# Antibody edits against ribosomal protein bS6

Target, bacterial small ribosomal subunit protein bS6: MRNYEIMFIVRPTLGEDEVKKVVKDFSDIITKNGGKVTKEENMGQRELAYEIKDFKSGYYFVFEVEAKDNKAIKEFDRLALINNDIVRHLITKVEE

Starting antibody Fv, with heavy (HC) and light (LC) chains each numbered sequentially: VH: DVQLQESGPSLVKPSQTLSLTCSVTGDSISKKRWSWIRKFPGNRLEYMGFVDAWGLTNYNPSLKSRISITRDTSKNQYYLDLNSVTTEDTATYYCANKSLKYWGQGTLVTVSA VL: DIVLTQSPATLSVTPGNSVSLSCRASQSVNNHLHWYQQKSHESPRLLIKYASELISGIPSRFSGSGSGTDFTLSINSVETEDFGMYFCQQSKGTLPTFGGGTKLEIK

Folding the sequences together gives this model.
Amino acid sequence: MRNYEIMFIVRPTLGEDEVKKVVKDFSDIITKNGGKVTKEENMGQRELAYEIKDFKSGYYFVFEVEAKDNKAIKEFDRLALINNDIVRHLITKVEE
Amino acid sequence: DVQLQESGPSLVKPSQTLSLTCSVTGDSISKKRWSWIRKFPGNRLEYMGFVDAWGLTNYNPSLKSRISITRDTSKNQYYLDLNSVTTEDTATYYCANKSLKYWGQGTLVTVSA
Amino acid sequence: DIVLTQSPATLSVTPGNSVSLSCRASQSVNNHLHWYQQKSHESPRLLIKYASELISGIPSRFSGSGSGTDFTLSINSVETEDFGMYFCQQSKGTLPTFGGGTKLEIK
């Protein structure tokens, strides 16, 4: 089993229900691709060190993910790169 | 294998700032989250906070007005500053990774006049 | 904060006998409950993660069970090296918290 940590920021202009849908959609990307989201952390709204995609803040989340391969995190990465609601993300393999 | 080592003064006077360094070897600190924990006399453990891969922090609310956790990725080190200490801050201080699997050996800091 | 209450505070046992240590959470932590051993002058050592997952290198005489609010660490046939402090720790909430500990000592 492999363990991953996914940090991502959702743009601040979305309403609460829209943010929840974005987070759920990306959680579903993990589960549909053979992963398990073992923990979801809501880190709250944070100011960014510098402006990213014309935003100075965003809603910050962390997924802890367990999977047998990298299929789920590759699909997360692909979709996050093209989604206008995701300001920034970082996927890190952590120790098993 | 990841190894962590705390360093800093063992004695701090009340009202001063307690400053500690955690040196990490065997892994880069740049893409992971890293913690500080302390253990009071009487065996009570308290999680103090972490710093993440973007330099953002999450602190124990009981400490948020006094605590600062920072990092220097070029030295592979991260730091604890605790302001305005009192004798109640006397504890053994540990650095650890976010999952609390890897811990430093701990350093006792005594706050005394 | 999620409060973890460990019992008993001290447990005296003759080597060779089996023991169980209790940890109760003030609210559900699902399976996000972990067990540590700490001996004098040492750092905490992770024994069990996620209630029941034994860490590589930890003897099989250690096992964990429970979910929600009620958790148990079991040591089958205690050895002299097992004496020391045992802590539970939860990682469900936004702030990790620890139990007050159980001291395992020779009877």
């Amino acid at each position: 089993m492999r363990n991953y940590e996914i940090m991502f920021i959702v743009r601040p202009t979305l309403g609460e229900d829209e943010v929840k849908k974005v987070v759920k959609d990306f959680s579903d990307i993990i589960t549909k691709n053979g992963g398990k989201v073992t923990k979801e952390e809501n880190m709250g709204q944070r100011e960014l060190a510098y402006e990213i995609k014309d935003f100075k803040s965003g809603y910050y989340f962390v997924f802890e993910v367990e999977a047998k391969d990298n299929k789920a995190i590759k699909e997360f990465d692909r979709l996050a790169l093209i989604n206008n609601d995701i300001v920034r993300h970082l996927i890190t393999k952590v120790e098993e | 294998d990841v190894q962590l080592q705390e360093s800093g003064p063992s004695l701090v006077k009340p009202s001063q700032t307690l400053s500690l360094t955690c040196s990490v070897t065997g892994d880069s600190i740049s893409k992971k989250r890293w913690s500080w924990i302390r253990k009071f006399p009487g065996n009570r453990l308290e999680y103090m906070g972490f710093v993440d891969a973007w330099g953002l922090t999450n602190y124990n609310p009981s400490l948020k007005s006094r605590i600062s956790i920072t990092r220097d990725t070029s030295k592979n080190q991260y730091y604890l500053d605790l302001n305005s200490v009192t004798t109640e801050d006397t504890a053994t201080y540990y650095c650890a990774n976010k999952s609390l699997k890897y811990w430093g050996q701990g350093t006792l800091v005594t706050v005394s006049a | 904060d999620i409060v973890l209450t460990q019992s008993p505070a001290t447990l005296s046992v003759t080597p060779g006998n089996s023991v169980s240590l209790s940890c109760r959470a003030s609210q559900s932590v699902n399976n996000h409950l972990h067990w540590y051993q700490q001996k004098s002058h040492e750092s905490p050592r992770l024994l069990i993660k996620y209630a029941s997952e034994l860490i590589s290198g930890i003897p099989s005489r250690f096992s964990g069970s429970g979910s929600g609010t009620d958790f148990t660490l079991s040591i089958n046939s205690v050895e002299t090296e097992d004496f020391g402090m045992y802590f539970c720790q939860q990682s469900k909430g936004t702030l990790p918290t620890f139990g007050g500990g159980t001291k395992l000592e020779i009877k």

All structures and binding outcomes here are predicted rather than measured.

## Round 1

What does LC G93->A do in CDR-L3?

It is predicted to be helpful and becomes the reference, the design to build on. Glycine only grazes target K39, whereas alanine's backbone hydrogen-bonds to it, perhaps because the loop stiffens. Hydrogen bonds also appear from HC N58 to target R46 and from LC T94 to target E41.

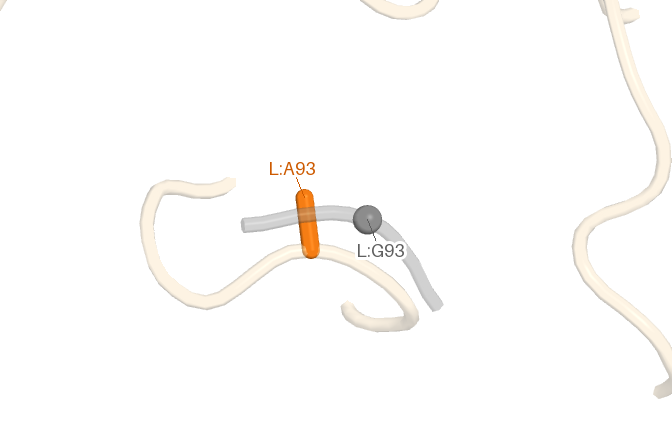
LC G93->A, old side chain gray and new orange; target residues, blue in close-ups, are too distant to appear here. In every panel, a dashed line is a polar contact in that particular model; the text follows the consensus of the predictions, so the two can differ.

## Round 2

How does HC W54->F fare in CDR-H2?

It scores below the reference. The smaller ring meets the same target residues, M7, I9, Y60, R88, H89 and L90, so its contacts do not explain the drop. Nearby, HC N58 loses its bond to target R46.

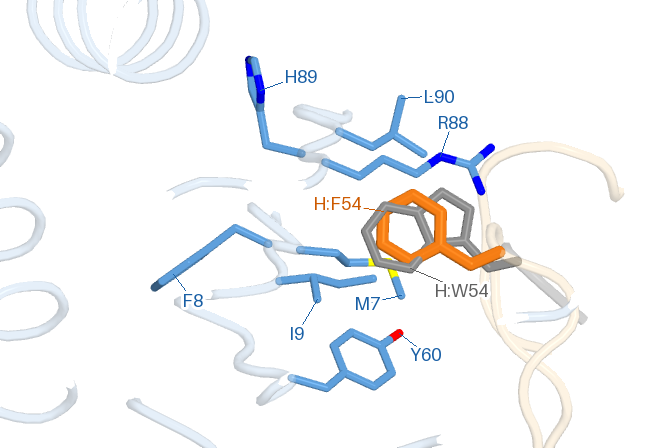
HC W54->F among target M7, I9, Y60, R88 and L90.

## Round 3

What follows from HC R33->K in CDR-H1?

The modelled interaction gets much weaker. Arginine forms salt bridges with target E5, E41 and E64, while lysine keeps only the E5 bridge and leans on target M7. Arginine's broad guanidinium group probably spans this acidic cluster better.

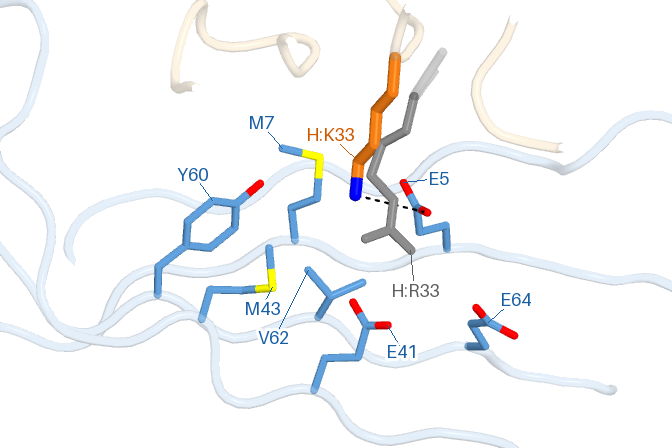
HC R33->K with target E5, M7, E41 and E64.

## Round 4

What about HC D52->Y + HC L56->R + LC S91->H?

The set comes out far behind in the prediction. The original residues contact target M7, Y60 and K39, respectively, but the variant cannot be placed reliably. Crowding is plausible, though no single edit can be blamed.

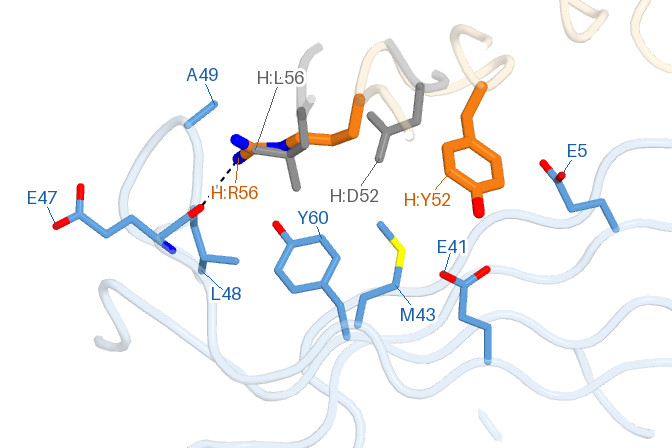
HC D52->Y + HC L56->R near target E5, M43, E47 and Y60.

## Round 5

Where does HC K32->R + HC N58->F + LC T94->I land?

It is computed to be unfavorable. HC R32 trades contact with target T92 for a hydrogen bond to the target K93 backbone. The nonpolar replacements give up hydrogen bonds to target R46 and E41, a possible cost.

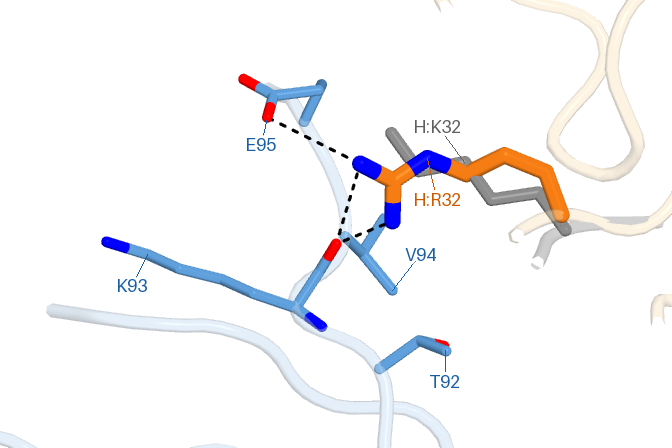
HC K32->R beside target T92 and K93.

## Round 6

How does HC R33->H compare?

It scores far below the reference. Histidine hydrogen-bonds to target E5 but forms none of arginine's salt bridges. Shorter and mostly neutral, it seems to lack both the reach and the charge.

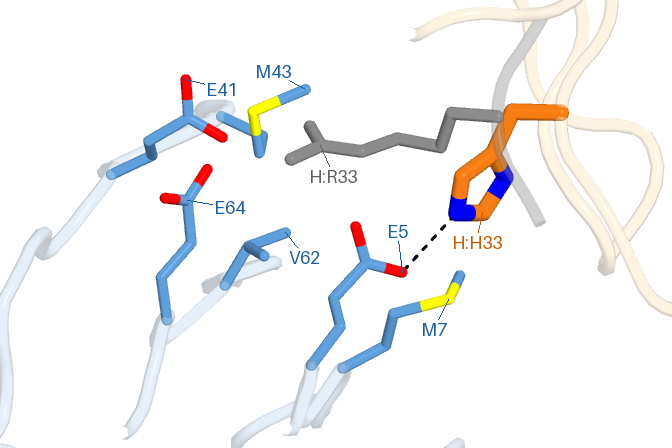
HC R33->H with target E5, M7, E41 and E64.

## Round 7

What happens with HC W54->F + HC L56->F + LC H32->R?

The modelled interaction gets stronger, making this the reference. HC F56 extends leucine's contact with target Y60 to I9 and R46. In CDR-L1, LC R32 adds a salt bridge to target E64 and a hydrogen bond to T38, despite the nearby positive K39. Since HC W54->F alone scores lower, its companions probably supply the gain.

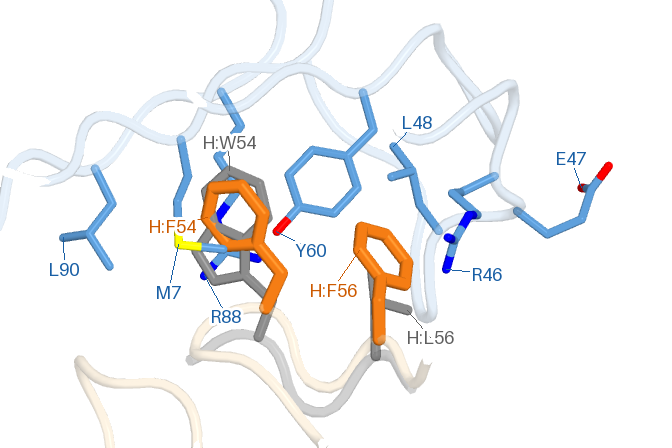
HC W54->F + HC L56->F with target M7, R46, Y60 and L90.

## Round 8

What comes of HC F56->Y + HC Y102->E + LC S91->G + LC A93->V?

These edits are predicted to be harmful. HC Y56 bonds to the target E47 backbone but leaves I9, and HC position 102 still has no lasting partner. Both edited LC positions keep their backbone bonds to target K39, while LC K92 between them loses its own.

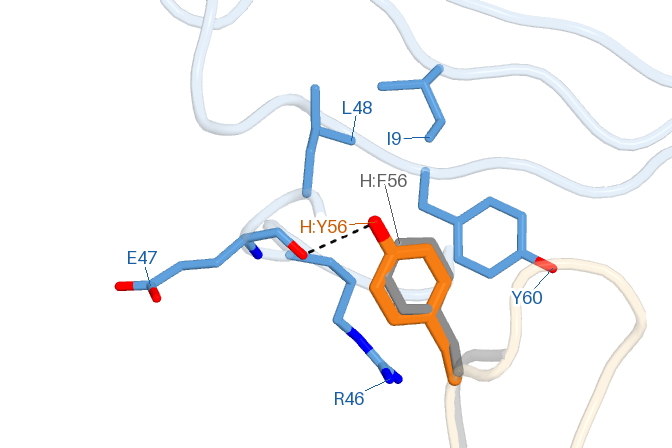
HC F56->Y near target I9, R46, E47 and Y60.

## Round 9

And HC F56->Y + HC Y102->F + LC S91->P + LC T94->I?

This set scores level with the reference and is not kept. HC Y56 again swaps target I9 for the E47 backbone, HC F102 touches target E95, and LC P91 retains the backbone bond to target K39. LC I94 rests against target E41 without hydrogen bonding. Gains and losses may cancel.

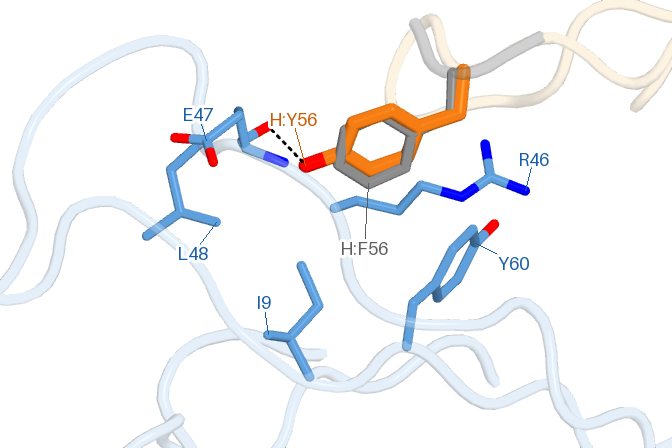
HC F56->Y beside target I9, E47 and Y60.

## Round 10

How does HC D52->Y + HC T57->I + HC Y102->I + LC R32->Y perform?

It is computed to be strongly unfavorable. The antibody shifts, losing the hydrogen bonds from HC D52 to target Y60 and from HC T57 to target R46. Uncharged LC Y32 cannot maintain the salt bridge to target E64. Any of these losses could contribute.

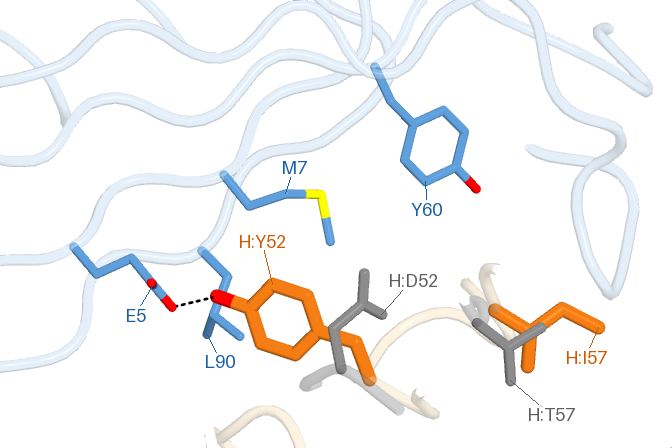
HC D52->Y + HC T57->I with target E5, M7 and Y60.

## Round 11

What does HC K32->R do alone?

It is predicted to be harmless but no improvement, so the reference stays. A hydrogen bond to the target K93 backbone replaces contact with T92, apparently an even exchange. This suggests that round 5's decline involves its other edits.

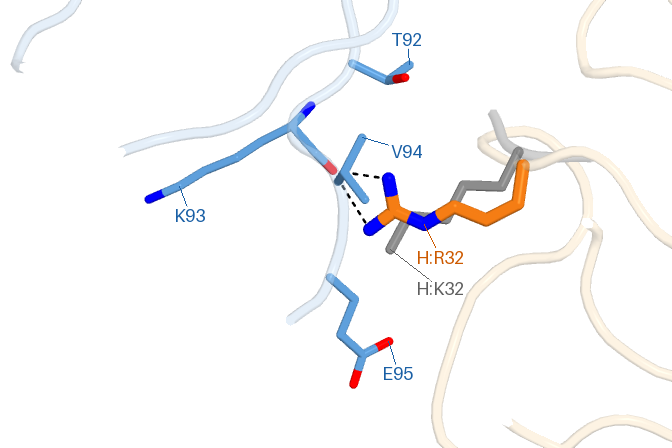
HC K32->R alongside target T92 through E95.

## Round 12

What results from HC D52->A + HC F56->D + HC Y102->R + LC T94->Y?

The variant scores far below the reference and has no dependable binding geometry. Alanine cannot reproduce HC D52's hydrogen bond to target Y60, and aspartate puts charge where HC F56 covers target I9 and Y60. Both explanations are tentative.

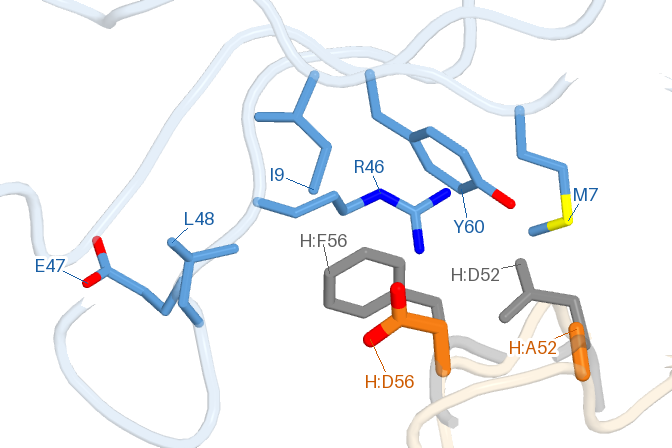
HC F56->D + HC D52->A, overlaid on the reference pose, near target M7, I9, R46 and Y60.

## Round 13

How about HC A53->G + HC F54->L + HC Y102->W + LC K92->Y?

In the prediction it comes out behind. HC G53 only brushes target M7, and HC L54 no longer reaches target H89, so the smaller residues may underfill this patch. HC W102 skims target E95, and LC Y92 preserves the backbone bond to target K39.

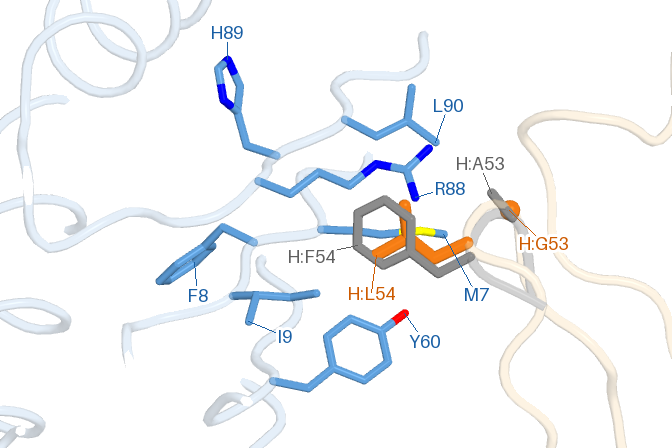
HC F54->L + HC A53->G among target M7, Y60, H89 and L90.

## Round 14

What is the effect of HC A53->I + HC T57->E + LC S91->D?

It is predicted to be very harmful. HC I53 reaches beyond target M7 to L90, possibly displacing HC F54, which loses target H89 and L90. The new acidic residues keep their backbone bonds to target R46 and K39, though their charge may suit this glutamate-rich face poorly.

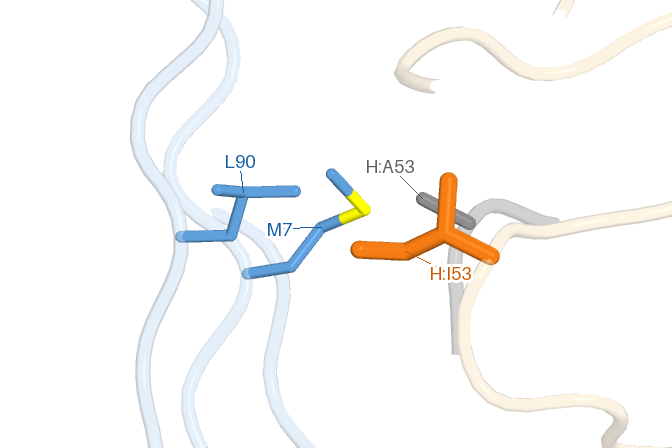
HC A53->I with target M7 and L90.

## Round 15

What does LC I55->L do in CDR-L2?

The modelled interaction is essentially unchanged, and the reference stands. Neither side chain makes lasting contact with the target, which probably explains why.

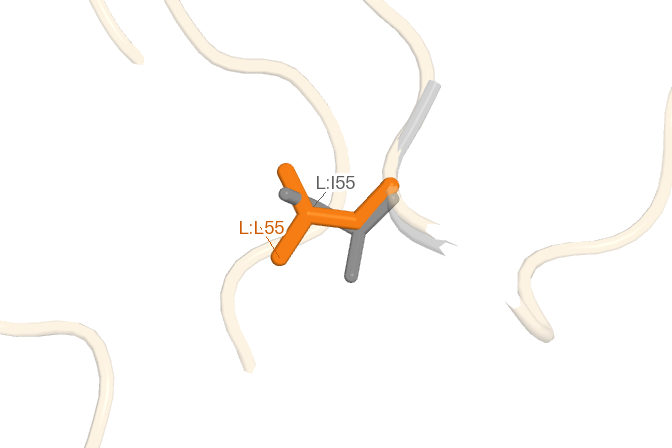
LC I55->L, with no target residue near enough to draw.

## Round 16

Where does HC I29->V + HC K31->I + HC K32->R + HC N58->G fall?

It scores above the reference and replaces it. HC R32 bonds to the target K93 backbone and HC V29 has no steady target partner, while HC I31 and G58 give up bonds to target T92 and R46. In CDR-H3, the unedited HC K98 takes over the salt bridges to target E5 and E64, leaving HC R33 with target E41. Sharing the acidic cluster may help, but no edit can be credited individually.

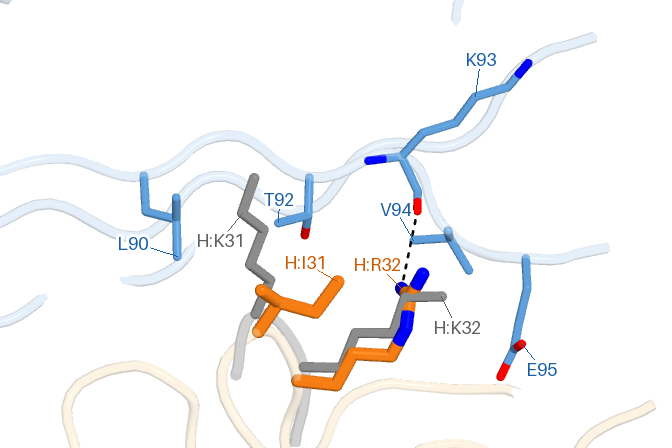
HC K32->R + HC K31->I near target L90, T92 and K93.

## What the predictions favor

The best design combines rounds 1, 7 and 16 and comes out far ahead of the start in the prediction: VH: DVQLQESGPSLVKPSQTLSLTCSVTGDSVSIRRWSWIRKFPGNRLEYMGFVDAFGFTGYNPSLKSRISITRDTSKNQYYLDLNSVTTEDTATYYCANKSLKYWGQGTLVTVSA VL: DIVLTQSPATLSVTPGNSVSLSCRASQSVNNRLHWYQQKSHESPRLLIKYASELISGIPSRFSGSGSGTDFTLSINSVETEDFGMYFCQQSKATLPTFGGGTKLEIK

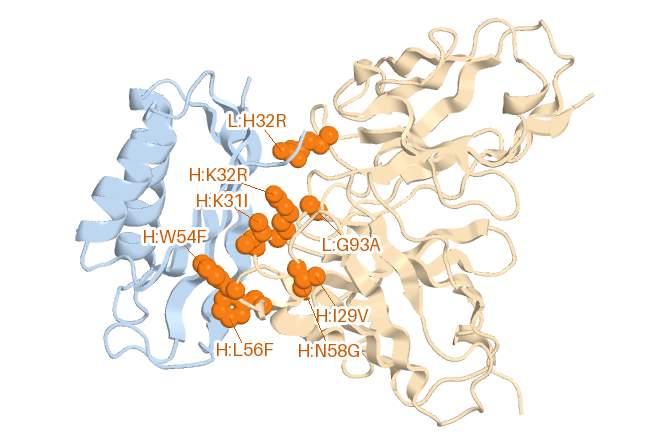
The final complex, target pale blue and antibody pale orange, with side chains changed from the start as orange spheres.

The predictions favor positive side chains facing the target's strand residues E5, E41 and E64: arginine at HC 33, supported by HC K98 and LC R32. Over target M7, I9, Y60 and L90, they favor aromatic rings at HC 54 and 56, beside HC D52 and a small HC A53. Backbone hydrogen bonds from LC S91 and A93 to target K39, and from HC T57 to target R46, add to the interface, with alanine preferred to glycine at LC 93.

The clearest edits to avoid are lysine and histidine at HC 33. Replacing HC D52, resizing HC A53 or putting charge at HC 56 also looks unfavorable, although that evidence comes only from combined edits.